Mutating a nanobody against a Rozella allomycis protein

The starting design is a 125-residue nanobody aimed at an NAD(P)-binding domain-containing protein from Rozella allomycis. All structures and effects here come from computation, not from experiment.

The target, possibly one domain of the full protein: MKTNGLIVNISSLSGIYPFKGAPVYSASKAGIVSFTRALGDYAKKNGIRIACLCPSFAETKLLKGVDKRLYEKYLIPISYVIKALEIALDDRSINGVCLRITPEFKIDVYPKSKL

The starting nanobody: QVQLVESGGGLVQAGGSLRLSCAASGRTSSRDARGWFRQAPGKEREFVAAINWRSGSTYYADSVKGRFTISRDNAKNTVYLQMNSLKPEDTAVYYCAAYYTLYDYPAKDPVLTYWGQGTQVTVSS

Co-folded model of the target and the binder:
Amino acid sequence: MKTNGLIVNISSLSGIYPFKGAPVYSASKAGIVSFTRALGDYAKKNGIRIACLCPSFAETKLLKGVDKRLYEKYLIPISYVIKALEIALDDRSINGVCLRITPEFKIDVYPKSKL
Amino acid sequence: QVQLVESGGGLVQAGGSLRLSCAASGRTSSRDARGWFRQAPGKEREFVAAINWRSGSTYYADSVKGRFTISRDNAKNTVYLQMNSLKPEDTAVYYCAAYYTLYDYPAKDPVLTYWGQGTQVTVSS
């Protein structure tokens, strides 16, 4: 019997849209995005799902020393990230994709699927 | 996948009433909100009313408060919009929606939405 397990990888919006101030960080997060997207079919064949969370900036100590003007329009509450995780657990169609978490689009699927 | 089917639209005189229905086929239990949005010709789609499916908490646009009531029938997987004291400015295509909400996110800003095809409501003066 197949299981309904879910692997959730934690990446960043910078893995999709590189952050110029942190090129190595952006590259590592891009690797997580690509890995997740590449494994969707394999996960499905094995009775599991794989997804990726790509949050923009949550206000944390990790942003100390960074010019606020570089990130302030991308700030999100941590509760949005938690909701995205709940959505990934709930919506079984989420597999081999990322959930972007941004102030502008809130939570959406990347890459965009057709209707 | 989820399909939402609206019904109950039509032509009505100002001051009259209509009741819209939206029946869901397939599983919508994962979406924690049901709502109604409307779009008049030449205007953007706008929020009308929403109900949290589990809690029953309701939300209304200011323009419809006191005139419209959203309700649900869990057994039929159906949401209703009772529209009273209709005005010509209520004329629009009304869309049912099923979506997720955020804690501090107004119910009028839906996330990962399934939309119905719409039902026309026309209010004559």

Residues are numbered sequentially along each chain, without an antibody scheme. The nanobody meets the target with two loops. In CDR1, S30 hydrogen-bonds to the target's D90, while R31 and D32 form salt bridges with its D91 and K83. In CDR3, Y100, T101, L102, V111 and L112 cover the target's helical residues Y80, K83, I87 and D90, along with K106 in a loop and D108 in a strand.

Each design makes one nanobody mutation in the parent, meaning the best design so far.

Problem: S29 in CDR1 has no steady contact with the target. Would S29H be a step backward for predicted binding?

Solution: Yes, a big one. The histidine variant cannot be placed on the target with confidence. No lost contact explains this, though a bulky ring might disturb the neighboring CDR1 residues that do bind.

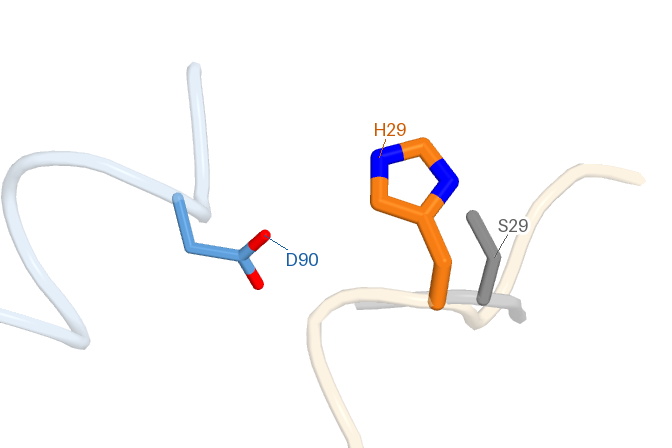
S29H overlaid on the parent's pose near D90, with the old side chain gray, the new one orange and target residues blue. The close-ups each come from a single predicted structure, whose polar contacts are dashed; some don't hold up in repeat predictions, and the text doesn't count them.

Problem: D32 in CDR1 forms a salt bridge with the target's K83. Does D32N hurt modelled binding?

Solution: Yes, badly, and no reliable pose emerges. Asparagine has nearly the shape of aspartate but no charge, which suggests that the attraction to the lysine is what counts.

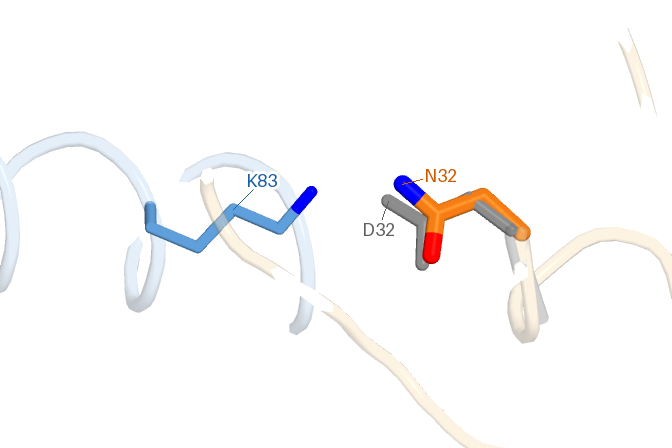
D32N overlaid on the parent's pose, with the target's K83.

Problem: Y100 in CDR3 rests against the target's K83 and I87 and hydrogen-bonds to its D90. Is the Y100V variant expected to lose affinity?

Solution: Yes, a large loss is predicted, and its placement is uncertain. Valine is probably too short to cover the same surface, and it has no hydroxyl to offer D90.

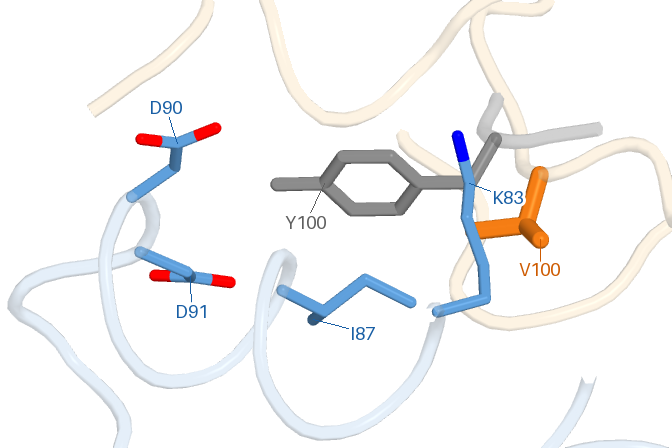
Y100V with the target's K83, I87, D90 and D91.

Problem: R31 in CDR1 pairs its charge with the target's D91. R31T: keep or toss, going by predicted binding?

Solution: Toss. Modelled binding worsens, though less steeply than in the earlier designs, and the pose is unreliable. A short, neutral threonine cannot form the salt bridge, which likely accounts for the drop.

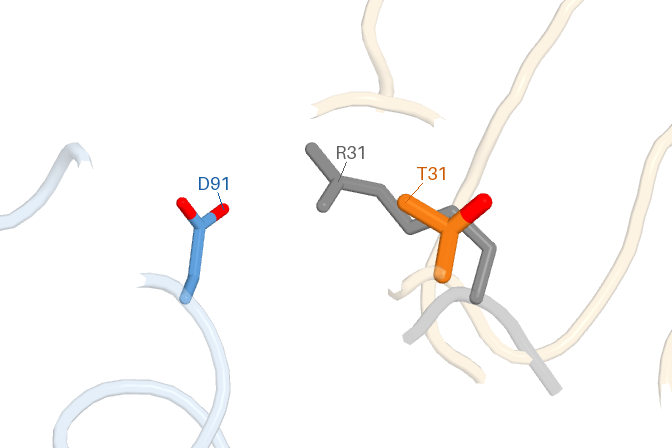
R31T beside the target's D91.

Problem: V111 in CDR3 leans on the target's K106. Would V111T set predicted binding back?

Solution: Yes, a long way, leaving no dependable pose. Threonine swaps one of valine's methyl groups for a hydroxyl. With size nearly unchanged, the inference is that this spot prefers a nonpolar surface.

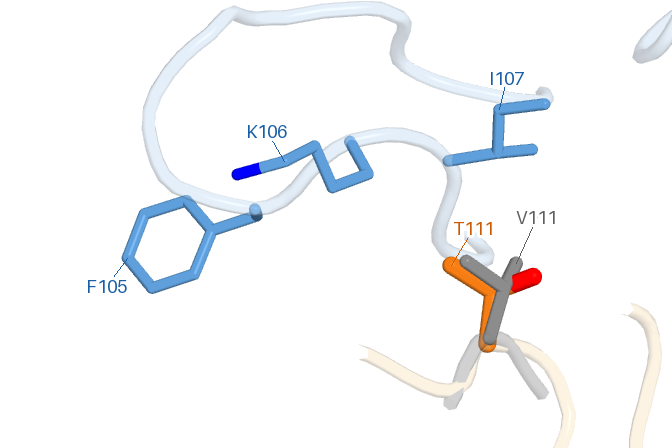
V111T overlaid on the parent's pose, with the target's F105, K106 and I107.

Problem: D104 in CDR3 makes no consistent contact with the target. Does D104F hurt computed binding?

Solution: Yes, severely, and the variant finds no convincing position. The contacts do not say why. Trading a small charged group for a large oily ring may change how the loop folds.

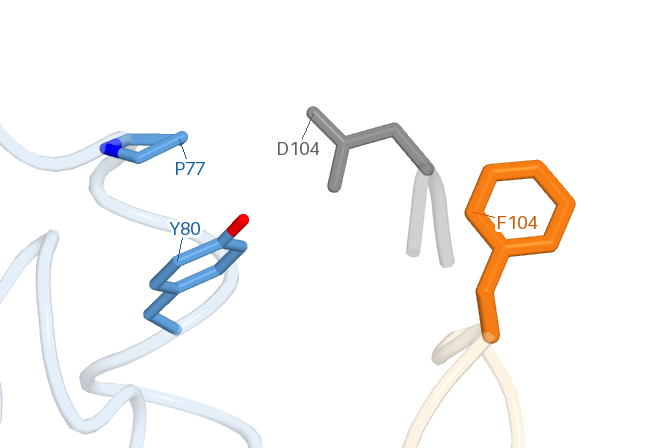
D104F overlaid on the parent's pose, near the target's P77 and Y80.

Problem: L102 in CDR3 nestles against the target's Y80, K83 and K106. Does the L102W variant lose predicted affinity?

Solution: Yes, a great deal, and its docking is in doubt. Tryptophan is also hydrophobic, but its broad, rigid rings may not fit a space that suits leucine.

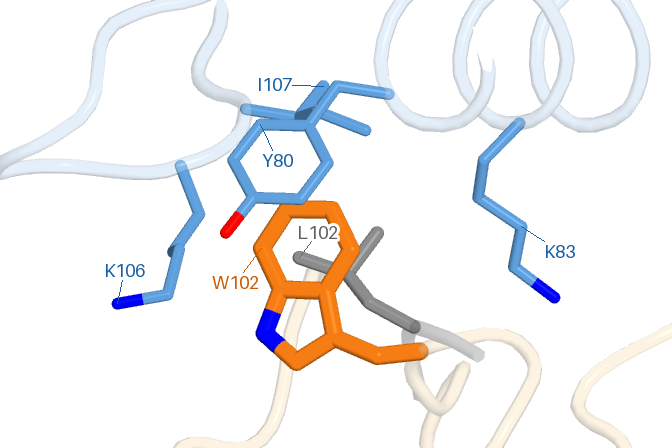
L102W among the target's Y80, K83, K106 and I107.

Problem: The same leucine has two lysines among its three target partners. L102E: keep or toss, as far as modelled binding goes?

Solution: Toss. Predicted binding falls sharply, with no trustworthy pose. Nearby lysines make an acid look attractive, but leucine probably uses their hydrocarbon stems, which are poor company for a carboxylate.

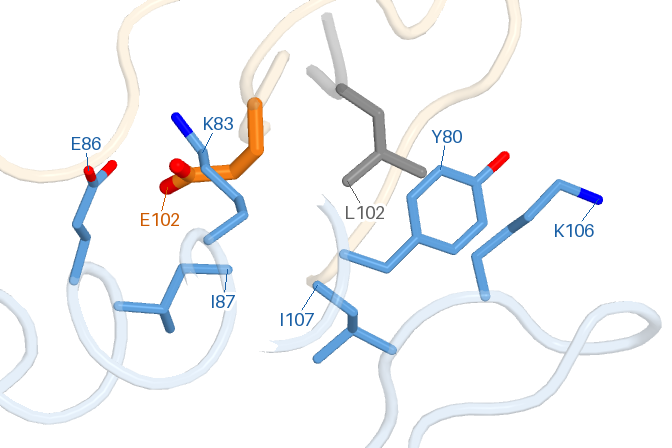
L102E overlaid on the parent's pose, with the target's Y80, K83, E86, I87, K106 and I107.

Problem: Y100 meets the target's K83 and I87 and gives its D90 a hydrogen bond. Would Y100F be a step backward in the prediction?

Solution: Yes, expected binding is far weaker and the pose is uncertain. Phenylalanine removes only the hydroxyl, so this design points strongly to the importance of the bond with D90.

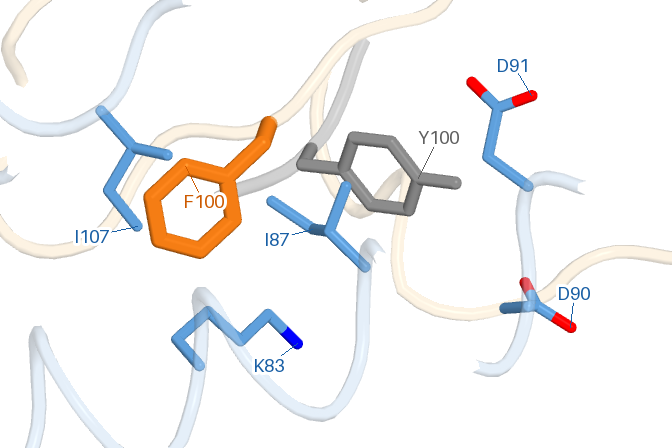
Y100F with the target's K83, I87, D90, D91 and I107.

Problem: Back at D104, which has no regular partner on the target, does D104G hurt predicted binding?

Solution: Yes, greatly, and no firm placement results. Since removing the side chain fares as poorly as enlarging it, crowding alone is an unlikely explanation. The aspartate may help hold CDR3 in shape, although the target contacts cannot confirm that.

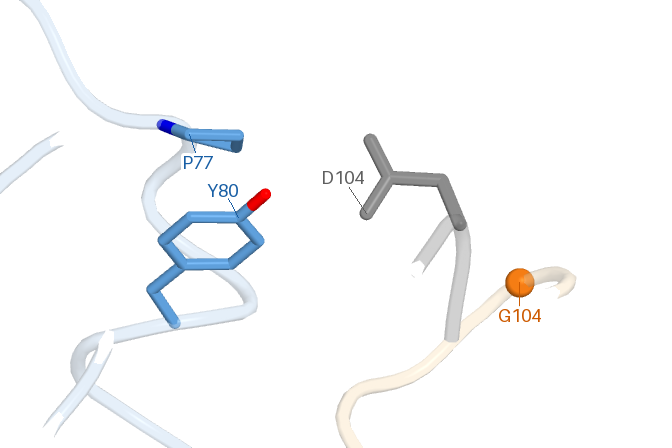
D104G near the target's P77 and Y80.

Problem: Y100 still bridges the target's K83, I87 and D90. Is the Y100L variant predicted to lose affinity?

Solution: Yes, heavily, and again the complex is poorly defined. Leucine supplies more nonpolar bulk than valine, but like valine and phenylalanine, it presumably falls short because it cannot bond to D90.

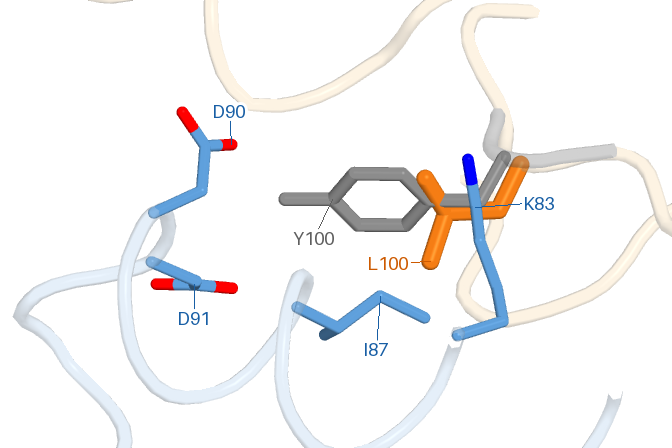
Y100L overlaid on the parent's pose, with the target's K83, I87, D90 and D91.

Problem: T101 in CDR3 hydrogen-bonds through its backbone to the target's K83. T101Y: keep or toss, judging by computed binding?

Solution: Keep. Predicted binding improves, and this design becomes the parent. The new tyrosine only grazes K83, but its neighbors gain contacts: Y100 now presses against the target's D90, and Y103 against its Y80. The benefit therefore looks indirect, perhaps from a better-seated loop.

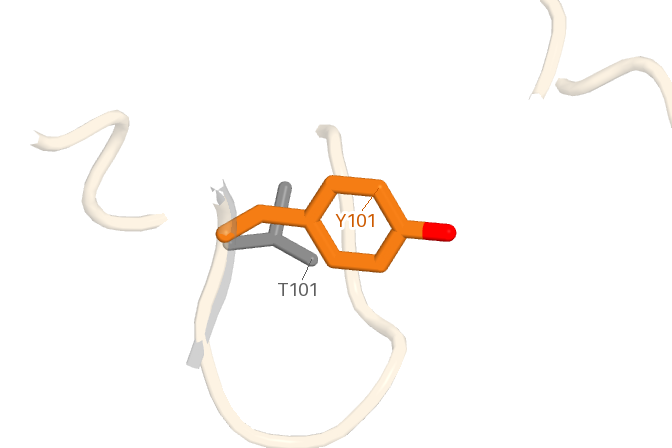
The T101Y site, with no target residue close enough to be drawn.

Problem: In the new parent, S30 of CDR1 lies against the target's D90. Would S30N be a step backward for modelled binding?

Solution: No, more like standing still. The asparagine keeps no steady target contact, yet the prediction hardly changes, so the serine's contact seems to contribute little. The parent keeps S30.

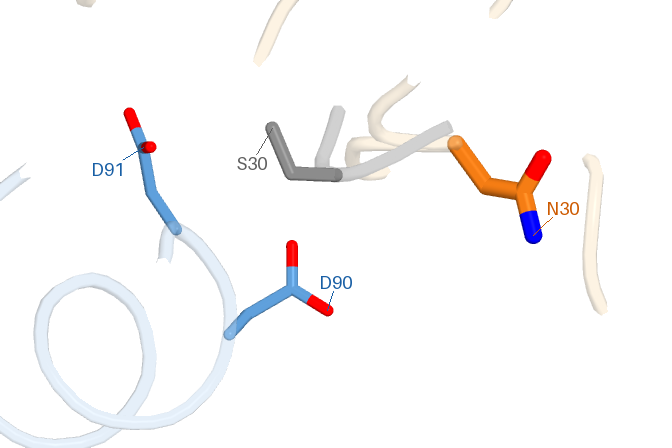
S30N near the target's D90 and D91.

Problem: L102 remains tucked against the target's Y80, K83 and K106. Does L102N hurt predicted binding?

Solution: Yes, by a wide margin, with no credible pose. Asparagine is close to leucine in size but polar. Together with the tryptophan and glutamate results, this suggests that the site needs both a modest size and a hydrophobic surface.

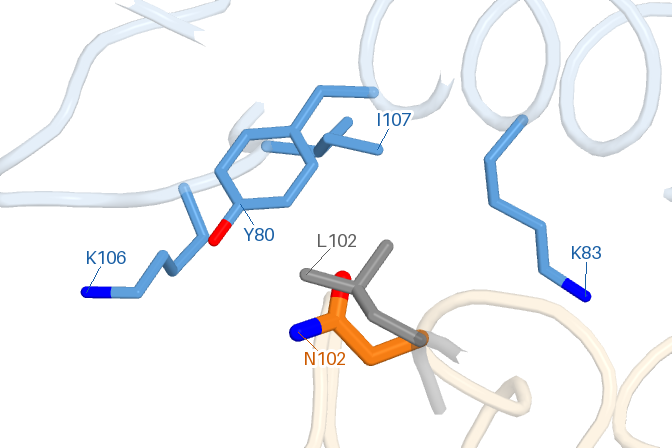
L102N overlaid on the parent's pose, with the target's Y80, K83, K106 and I107.

Problem: Y103 in CDR3 hydrogen-bonds to the target's S79 and sits against its Y80. Does the Y103D variant lose affinity in the model?

Solution: No, it is predicted to gain affinity, and it becomes the parent, carrying T101Y along. The aspartate still touches Y80 and now hydrogen-bonds to it instead of S79. A carboxylate is a good acceptor for a tyrosine hydroxyl, which may outweigh the smaller surface and the loss of V111's contact with the target's K106.

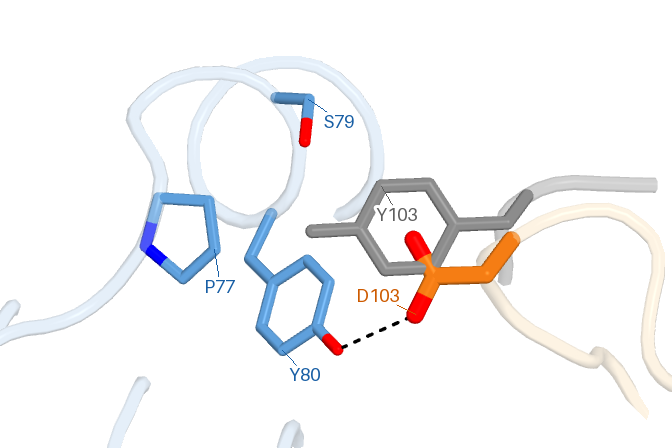
Y103D with the target's P77, S79 and Y80.

Problem: L112 in CDR3 fits against the target's I87 and D108. L112G: keep or toss, in terms of expected binding?

Solution: Toss. Predicted binding is much worse, and the nanobody shifts, leaving the glycine just brushing the target's D91. S29 gains a hydrogen bond and R31 a salt bridge, both to the target's D90. However, D32 and Y100 lose their contacts with its K83, and D109 no longer rests on its K106. The leucine probably acts as a hydrophobic brace for the whole pose.

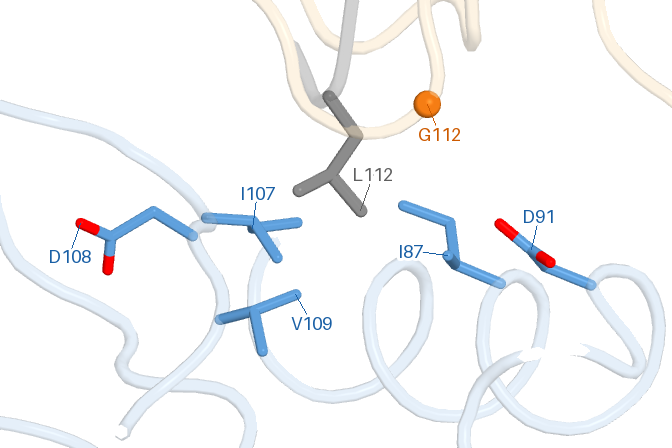
L112G with the target's I87, D91, I107, D108 and V109.

Problem: Y100 now lies against the target's K83, I87 and D90 and retains its hydrogen bond to D90. Would Y100K be a step backward for predicted binding?

Solution: Yes, a large one, and the pose cannot be trusted. Lysine could in principle pair with D90, but it lacks the flat ring and brings positive charge near K83. All the substitutions here fit the idea that ring and hydroxyl are needed together.

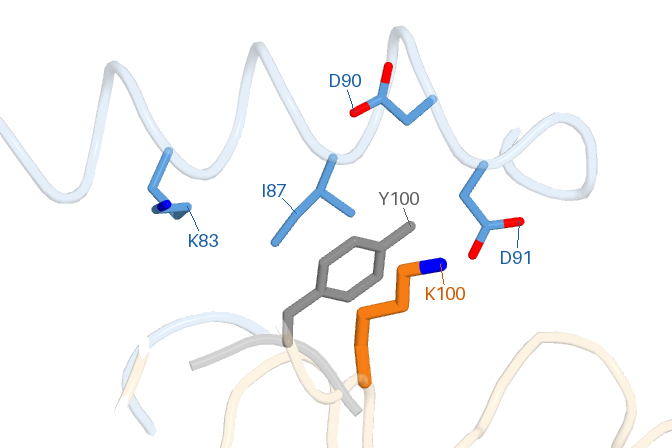
Y100K with the target's K83, I87, D90 and D91.

The best design carries T101Y and Y103D. It is predicted to bind far better than the start, although confidence in its modelled interface is only moderate.

Its sequence: QVQLVESGGGLVQAGGSLRLSCAASGRTSSRDARGWFRQAPGKEREFVAAINWRSGSTYYADSVKGRFTISRDNAKNTVYLQMNSLKPEDTAVYYCAAYYYLDDYPAKDPVLTYWGQGTQVTVSS

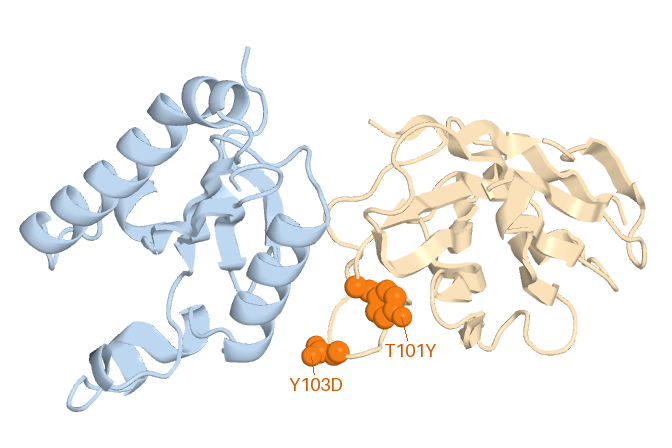
The final complex, with the target pale blue, the nanobody pale orange and the side chains that differ from the start as orange spheres.

The predictions favor a hydrophobic center edged with well-matched polar groups. On the nanobody, that means tyrosine at 100 to cover the target's K83 and I87 and bond to its D90, leucine at 102 against Y80, K83 and K106, and leucine at 112 against I87 and D108. A nonpolar valine is preferred at 111, where it ends up against the target's I107.

Around that center, the models favor acidic D32 opposite the target's K83, basic R31 opposite its D91, and aspartate at 103 to bond with its Y80. The nanobody's D109 also pairs with the target's K106, though it was never mutated. Tyrosine at 101 appears to help through its neighbors, while position 30 accepts serine or asparagine.

The predictions argue against neutralizing the CDR1 salt bridges, replacing Y100, putting polar or oversized side chains at 102, and stripping the side chain from 112. They also advise caution at S29 and D104, where mutations are costly even though neither residue steadily touches the target in the starting design.